Substitutions in an antibody Fv against an archaeal polyketide cyclase

The target is a polyketide cyclase from Archaea, its residues written without a prefix: MKSVTESCVVPKPYDVVFGFLSNFDNMPKWSTKFVQSIKTENGHTKAVTPFGEMFVRIDSDRKTGVIDIFAGPAKSEMSPAYMRIISFSNNSCGVTFTFFQWPHTTDQMWEMFCDWIKIEVGNIKKLFS

The starting Fv has heavy (H:) and light (L:) chains, each numbered sequentially: VH: QVELVQSGAEVKKPGESLKISCKGSGYIFTHYSSGWVRQAPGKGLEWMGIIHNSNGNIRYSPSFQGQVTISADKSISTAYLQWSSLKASDTAMYYCATIPGMGTRFEYWGQGTLVTVSS VL: DIALTQPASVSGSPGQSITISCTGTSSDGKKIKFVSWYQQHPGKAPKLMIYDVNYRGSGVSNRFSGSKSGNTASLTISGLQAEDEADYYCSSADFQELSSVFGGGTKLTVL

Predicted complex (target, then binder):
């Protein structure tokens, strides 16, 4: 099983970075390869992605800096992406973003995801610079 | 079992309009895209375009942009290919195919609709 | 956009292995990415044989295999059988641009 982690350090306070990244409404601003737009239909919000409309759930914990992002075509068929925000002194923080090649992900799809995560973490660095 | 059933063969004259259909069953229609492929008599496969069944986002091949209209009705799991004014050069077999939401392959194919345009 | 070039025909005898090539060219430096292979018998719809370079479609014999080196994809058929006589098309897709292209096709003759 392959894995990838991309990371950056940003010169912004922890509460600002965590609050931004844990909010689903902000995903189109940084997750530009995955989230093309957000659609609200019948009171439900979905991401419009290259894979079609996706349910997205963000499970976050401000005390630990954990931001677990789940996405999939159904609430019972979601894939996780693992984000951690680490508070540093001097009003800066670290951001990590980790993916795994689950059994149904082909090698060609995996290579694409690795390219996407690199771009998306670069977006986060740019947004908070 | 996934099945794509296309509308029957058509014989038309130049300048007439036409709308052909592709009805899917055995899968969740909105989890897939629908693609259209042309095959002129004795010729190879040509990609015409694709529609995301969930959001209606369409991409046409440059060769077919402005020449045809692709649409879908997710309430009846049906994709459409439409001409406003047929030409003799539109004579061909037309296939629809499914594209899975997590892929780019034409996984399941309809039986084809033969369109003949002659004066 | 990418153009895909296949040989017009290939032939082989029963029991042999044959390989069909699919080479991409483009004016903007784009490379082939998500390569699939389709088999088409006369009068029939195409059938997916190989996707994402080397993954077999559902129910496809392990006599069929795919590979890619640089900008050339290959379909290999081992243990050639009479029923393998068909036209074979490669395709390359760009997942993010929602676009696809087919090669010109290769007629496989089994002698």
């Amino acid at each position: 099983m392959k894995s990838v982690t991309e990371s950056c350090v940003v010169p912004k306070p922890y509460d600002v970075v965590f609050g931004f990244l844990s909010n689903f409404d902000n995903m189109p601003k940084w997750s530009t390869k995955f989230v093309q737009s957000i659609k609200t239909e019948n009171g439900h919000t979905k991401a419009v992605t290259p894979f079609g409309e996706m349910f997205v759930r963000i499970d976050s914990d401000r005390k630990t800096g954990v931001i677990d992002i789940f996405a999939g075509p159904a609430k019972s068929e979601m894939s996780p992406a693992y984000m951690r925000i680490i508070s540093f002194s001097n009003n800066s923080c670290g951001v990590t973003f980790t993916f795994f090649q689950w059994p149904h992900t082909t090698d060609q799809m995996w290579e694409m995801f690795c390219d996407w995560i690199k771009i998306e973490v670069g977006n986060i660095k740019k947004l908070f610079s | 079992q996934v099945e794509l059933v296309q509308s029957g063969a058509e014989v038309k004259k130049p300048g007439e309009s036409l709308k052909i259909s592709c009805k899917g069953s055995g899968y969740i229609f909105t989890h897939y895209s629908s693609g259209w492929v042309r095959q002129a008599p004795g010729k190879g496969l040509e990609w015409m375009g694709i529609i995301h069944n969930s959001n209606g986002n369409i991409r046409y091949s440059p060769s077919f942009q402005g020449q045809v209209t692709i649409s879908a009705d997710k309430s009846i799991s049906t994709a459409y290919l439409q001409w406003s004014s047929l030409k003799a050069s539109d004579t061909a077999m037309y296939y629809c195919a499914t594209i899975p939401g997590m892929g780019t392959r034409f996984e399941y194919w309809g039986q084809g609709t033969l369109v003949t345009v002659s004066s | 956009d990418i153009a895909l070039t296949q040989p017009a025909s290939v032939s082989g005898s029963p029991g042999q292995s044959i390989t069909i090539s699919c080479t991409g060219t483009s004016s903007d430096g784009k490379k082939i990415k998500f390569v699939s292979w389709y088999q088409q018998h006369p009068g029939k719809a195409p059938k997916l044989m190989i996707y994402d370079v080397n993954y077999r479609g559902s129910g496809v014999s392990n006599r069929f295999s795919g590979s890619k080196s640089g900008n050339t994809a290959s379909l290999t058929i081992s243990g050639l059988q009479a029923e393998d006589e068909a036209d074979y098309y490669c395709s390359s897709a760009d997942f993010q641009e929602l676009s696809s292209v087919f090669g010109g096709g290769t007629k496989l003759t089994v002698l």

Nothing here rests on measurement; every structure and every effect on binding is predicted.

Candidate 1. Binding to the target after L:D52H is predicted to be reduced. In the starting design, which serves as the template, this CDR-L2 aspartate hydrogen-bonds to T106 and lies against both T106 and Q108. The histidine variant cannot be placed reliably on the target, but a bulky, mostly neutral ring is probably a poor stand-in for a compact carboxylate.

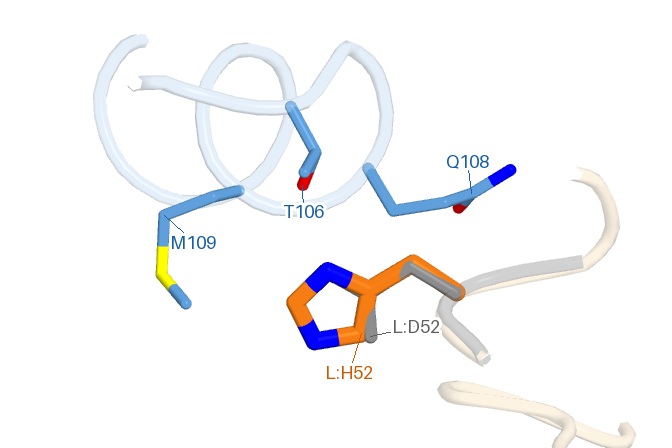
L:D52H laid onto the template's pose near T106, Q108 and M109, with the old side chain gray, the new one orange and target residues blue. Each close-up shows one of several predicted models, with close polar atoms joined by dashes; a bond that most other predictions lack is treated as absent in the text.

Candidate 2. Against the target, H:S54D makes for a worse predicted binder. The serine, in CDR-H2, rests against E53. No dependable pose emerges with aspartate, though bringing a negative charge up to a glutamate suggests repulsion as the cause. The template keeps its serine.

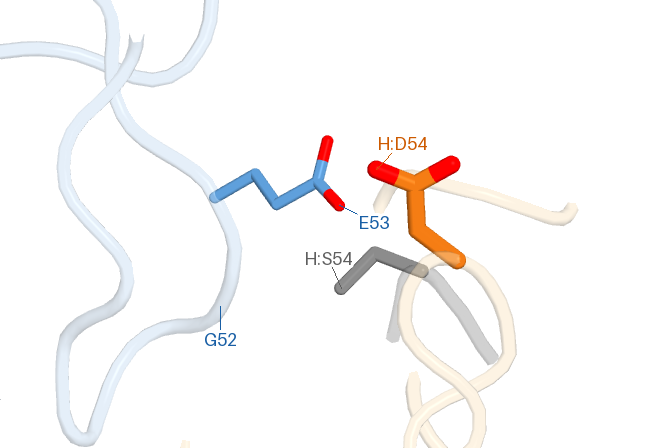
H:S54D laid onto the template's pose beside target G52 and E53.

Candidate 3. Swapped into the template, L:D52S impairs modelled binding. Serine can form hydrogen bonds, but it is shorter than aspartate and uncharged, and may not reach T106 and Q108. Its actual contacts are uncertain. With both a larger and a smaller polar residue faring worse, the position seems to depend on aspartate's particular length or charge.

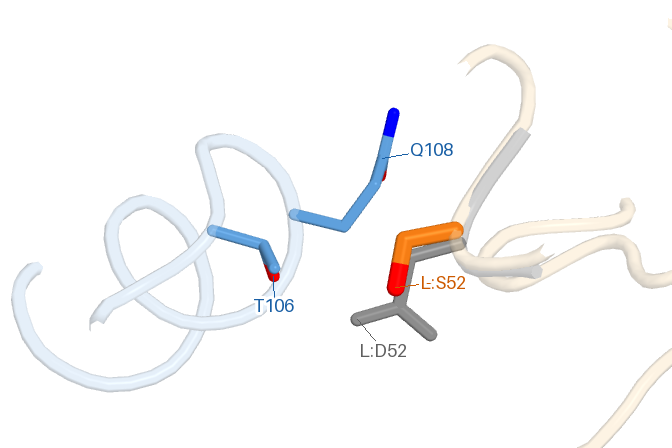
L:D52S superimposed on the template's pose, with target T106 and Q108.

Candidate 4. After L:Y55N, computed binding is reduced. This CDR-L2 tyrosine does two jobs, leaning on T106 and hydrogen-bonding to the backbone of D107, a helical residue. The variant has no trustworthy pose; asparagine, although polar, is plausibly too short to do both.

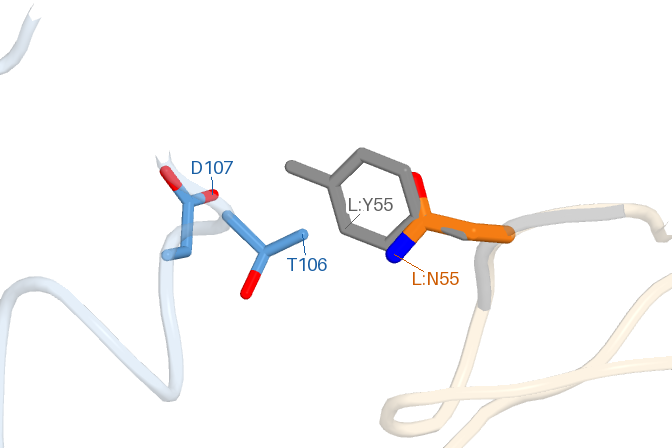
L:Y55N laid onto the template's pose near target T106 and D107.

Candidate 5. L:F95S is expected to make a worse binder. From CDR-L3, the phenylalanine meets a hydrophobic patch formed by the target's loop residues P50 and F51 and its helical M112. The new interface is not well defined, but a small polar serine would probably leave much of that patch uncovered.

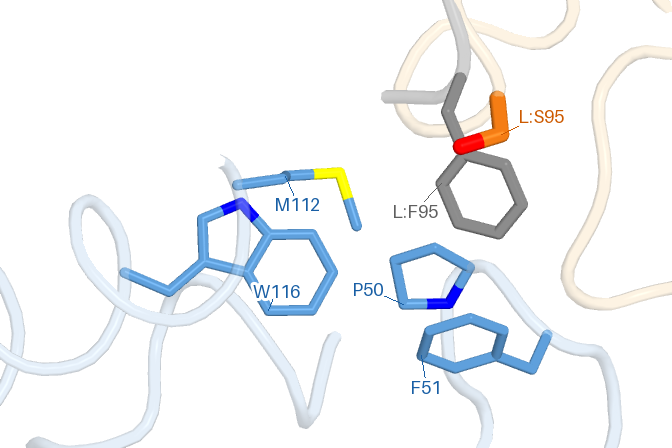
L:F95S overlaid on the template's pose among target P50, F51, M112 and W116.

Candidate 6. Introduced into the template, L:Y55T weakens predicted binding. Threonine retains a hydroxyl but holds it close to the main chain, whereas tyrosine presents it at the far end of a ring. The new contacts cannot be assigned with confidence, though the D107 backbone is likely out of reach.

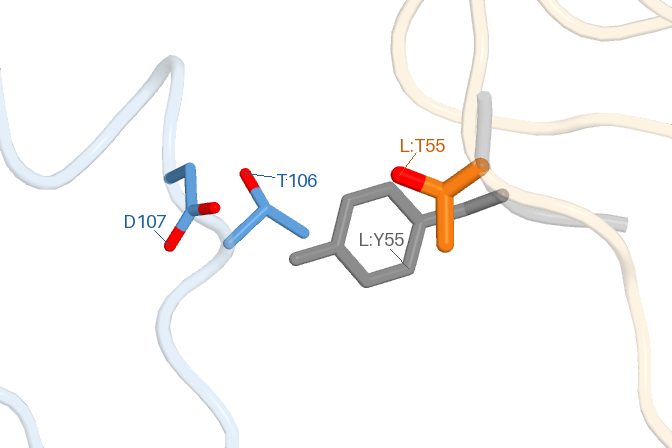
L:Y55T with target T106 and D107.

Candidate 7. Binding after L:V53D is computed to fall. The valine, also in CDR-L2, sits against Q108 on a target helix. Aspartate yields no reliable pose. It may be costly to strip water from a carboxylate at this contact, especially next to the already acidic L:D52.

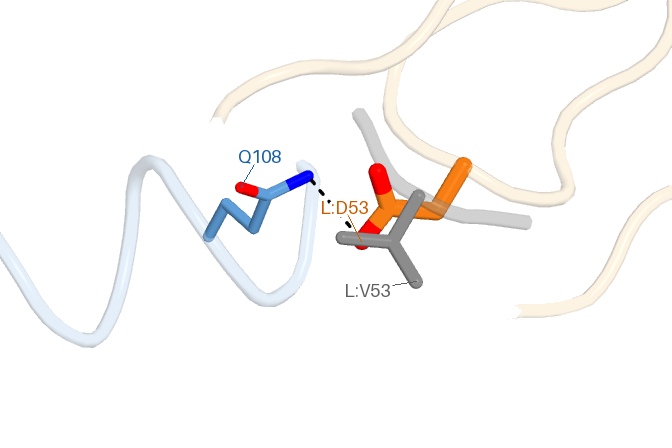
L:V53D beside target Q108.

Candidate 8. Against the target, L:Y55F gives a poorer modelled binder. Phenylalanine keeps the ring that lies on T106 and lacks only the hydroxyl. Although the variant's placement is uncertain, so small a difference suggests that the hydroxyl matters, presumably through the hydrogen bond to the D107 backbone.

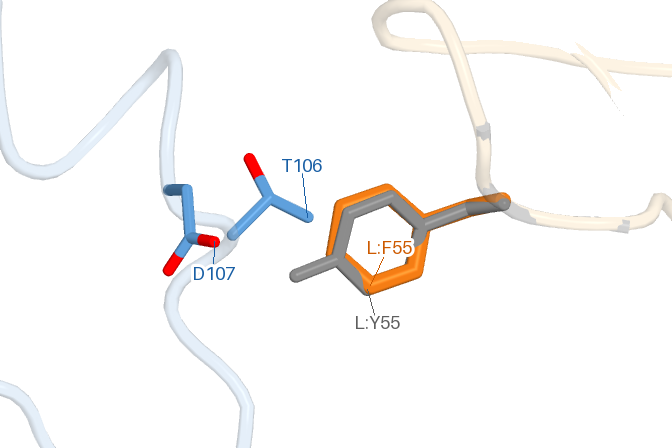
L:Y55F superimposed on the template's pose near target T106 and D107.

Candidate 9. Placed in the template, L:Y51H is predicted to impair binding. This framework tyrosine only grazes T106, and the histidine variant has no dependable pose, so the contacts do not explain the loss. The starting design remains the template.

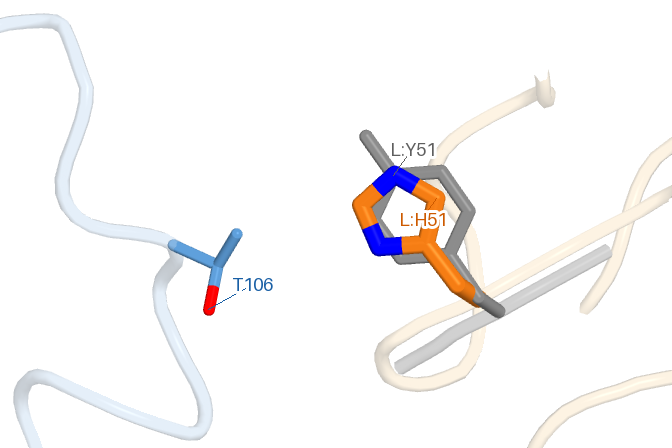
L:Y51H next to target T106.

Candidate 10. Binding after H:H31R is predicted to improve. In CDR-H1, histidine rests on P73 and hydrogen-bonds to its backbone. Arginine gives up that bond, stays against P73 and forms a salt bridge with E77, so its length and positive charge probably account for the gain. Changes elsewhere may help: H:H52 now meets G52, H:N55 meets E53, and the framework lysine H:K74 is no longer close to the like charge of K39. This candidate becomes the template.

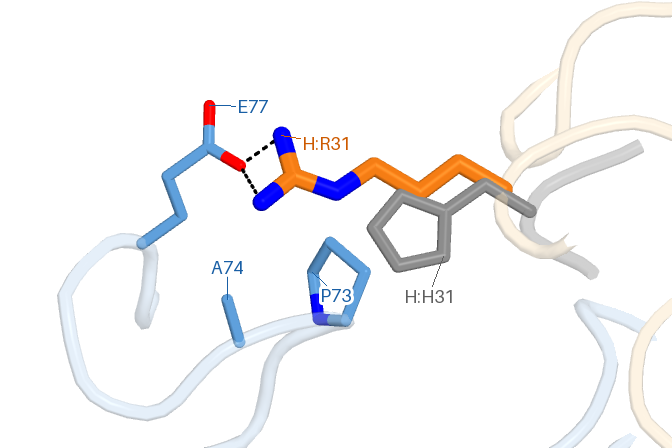
H:H31R with target P73, A74 and E77.

Candidate 11. L:Y55S makes for a far worse predicted binder than the new template. Serine has neither tyrosine's broad surface for T106 nor its reach toward the D107 backbone. Both interactions are probably lost, although the complex is too uncertain to show this directly.

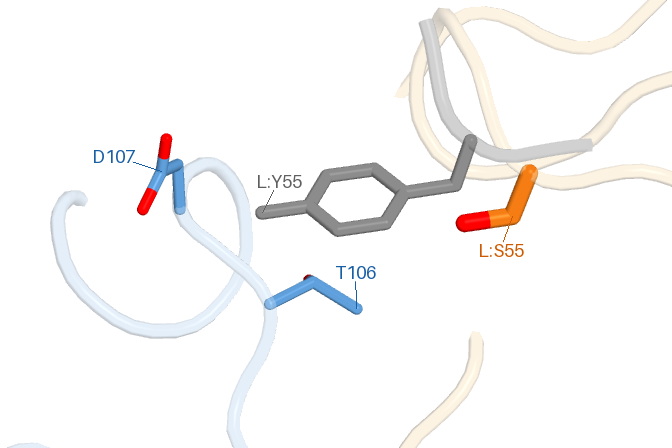
L:Y55S near target T106 and D107.

Candidate 12. Swapped into the template, H:M102F severely impairs computed binding. This CDR-H3 methionine contacts F51 in the starting complex, and the phenylalanine variant finds no convincing pose. Both side chains are hydrophobic, which points to shape as the problem: a flexible, unbranched methionine may fit a space that cannot accept a rigid ring.

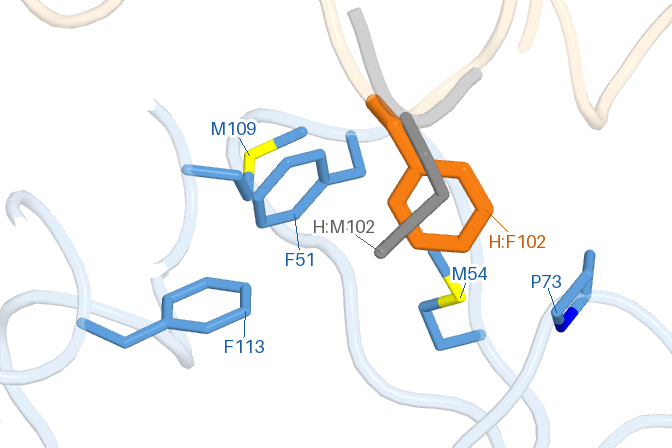
H:M102F among target F51, M54, P73, M109 and F113.

Candidate 13. After L:Y55E, modelled binding is reduced. Glutamate still lies against T106, but the hydrogen bond to the D107 backbone is gone, and a carboxylate may also be unwelcome near that acidic residue. Together with the asparagine, threonine, phenylalanine and serine variants, this suggests that the position needs both ring and hydroxyl. The tyrosine stays.

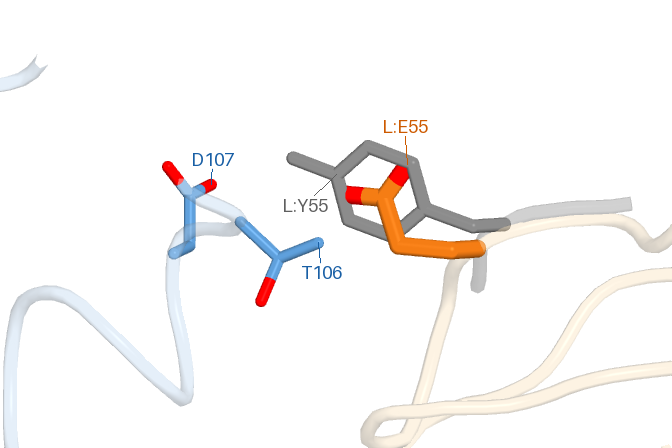
L:Y55E beside target T106 and D107.

Candidate 14. Against the target, L:F95V makes for a far better predicted binder. In the current template, phenylalanine touches F51, M109 and M112. Valine keeps F51 and M112 and exchanges M109 for W116, while H:H52 gains contact with F51 and L:Y51 settles against T106. A smaller side chain may let the two surfaces fit more closely. Since serine fared worse here, albeit on the earlier template, the residue apparently must also stay nonpolar. L:F95V joins H:H31R in the template.

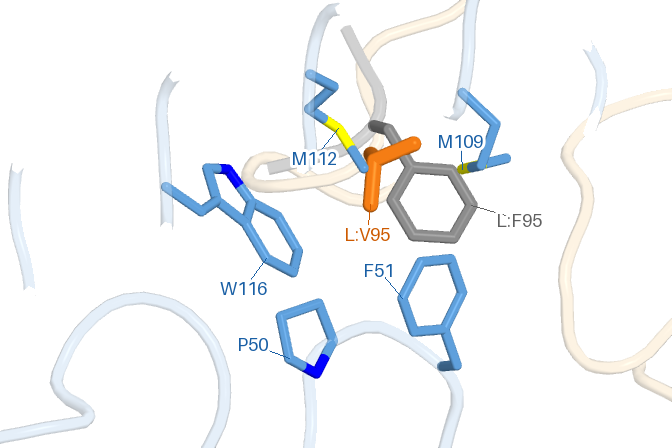
L:F95V among target P50, F51, M109, M112 and W116.

Candidate 15. Added to the template, H:G101M boosts predicted binding. With no side chain, the CDR-H3 glycine only brushes F51 and M54. Methionine makes full contact with both and extends to P73, probably filling unused space and burying more hydrophobic surface. The substitution is kept.

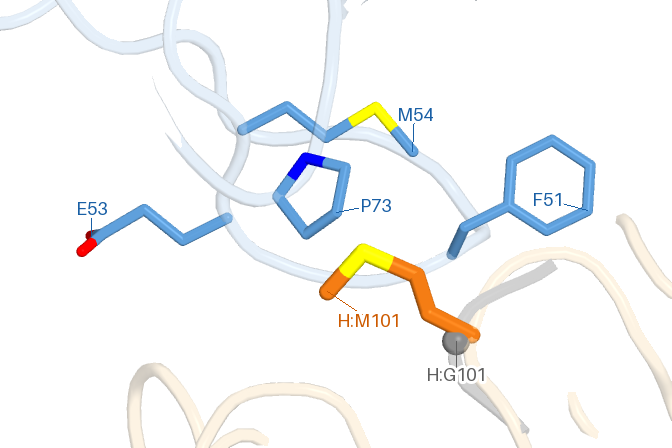
H:G101M with target F51, E53, M54 and P73.

The best design carries H:H31R, H:G101M and L:F95V, and is predicted to bind far better than the starting Fv: VH: QVELVQSGAEVKKPGESLKISCKGSGYIFTRYSSGWVRQAPGKGLEWMGIIHNSNGNIRYSPSFQGQVTISADKSISTAYLQWSSLKASDTAMYYCATIPMMGTRFEYWGQGTLVTVSS VL: DIALTQPASVSGSPGQSITISCTGTSSDGKKIKFVSWYQQHPGKAPKLMIYDVNYRGSGVSNRFSGSKSGNTASLTISGLQAEDEADYYCSSADVQELSSVFGGGTKLTVL

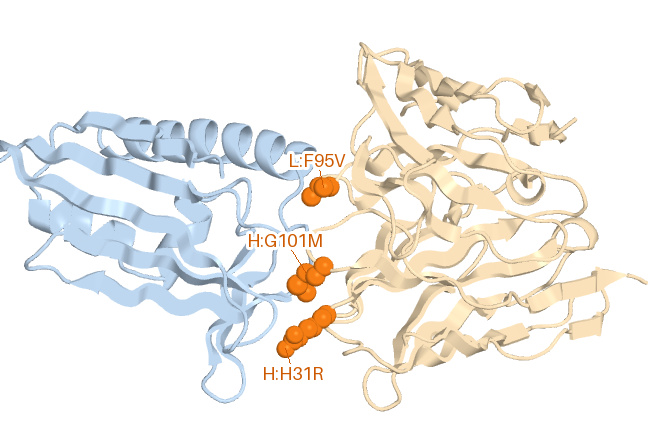
The whole final complex, with the target pale blue, the binder pale orange and the side chains that differ from the start as orange spheres.

The predictions favor a binder that covers the hydrophobic surface around the target's F51 with nonpolar side chains of suitable shape. Flexible methionines serve in CDR-H3, where H:M101 and H:M102 both meet F51 and M54 and reach P73 and F113 respectively. Compact L:V95 fits against F51, M112 and W116, while L:F34, which was not varied, covers Q108, M109 and M112.

Around this center, the models favor polar groups of the appropriate length and charge. H:R31 supplies a long, positive side chain for E77, and small, neutral H:S54 bonds to the backbone of E53. The stretch from T106 to Q108 is best served by L:D52, L:V53 and L:Y55, with framework L:Y51 retained. H:H52 and L:Q96 add hydrogen bonds to the backbones of P50 and K33 respectively, though no substitution tests their importance.

By the same predictions, a designer should avoid aspartate in place of H:S54 or L:V53, a rigid ring in place of H:M102, and either a small polar or a bulky aromatic residue in place of L:V95. The aspartate L:D52 and the tyrosine L:Y55 are best left alone, since every replacement tried lowers expected binding.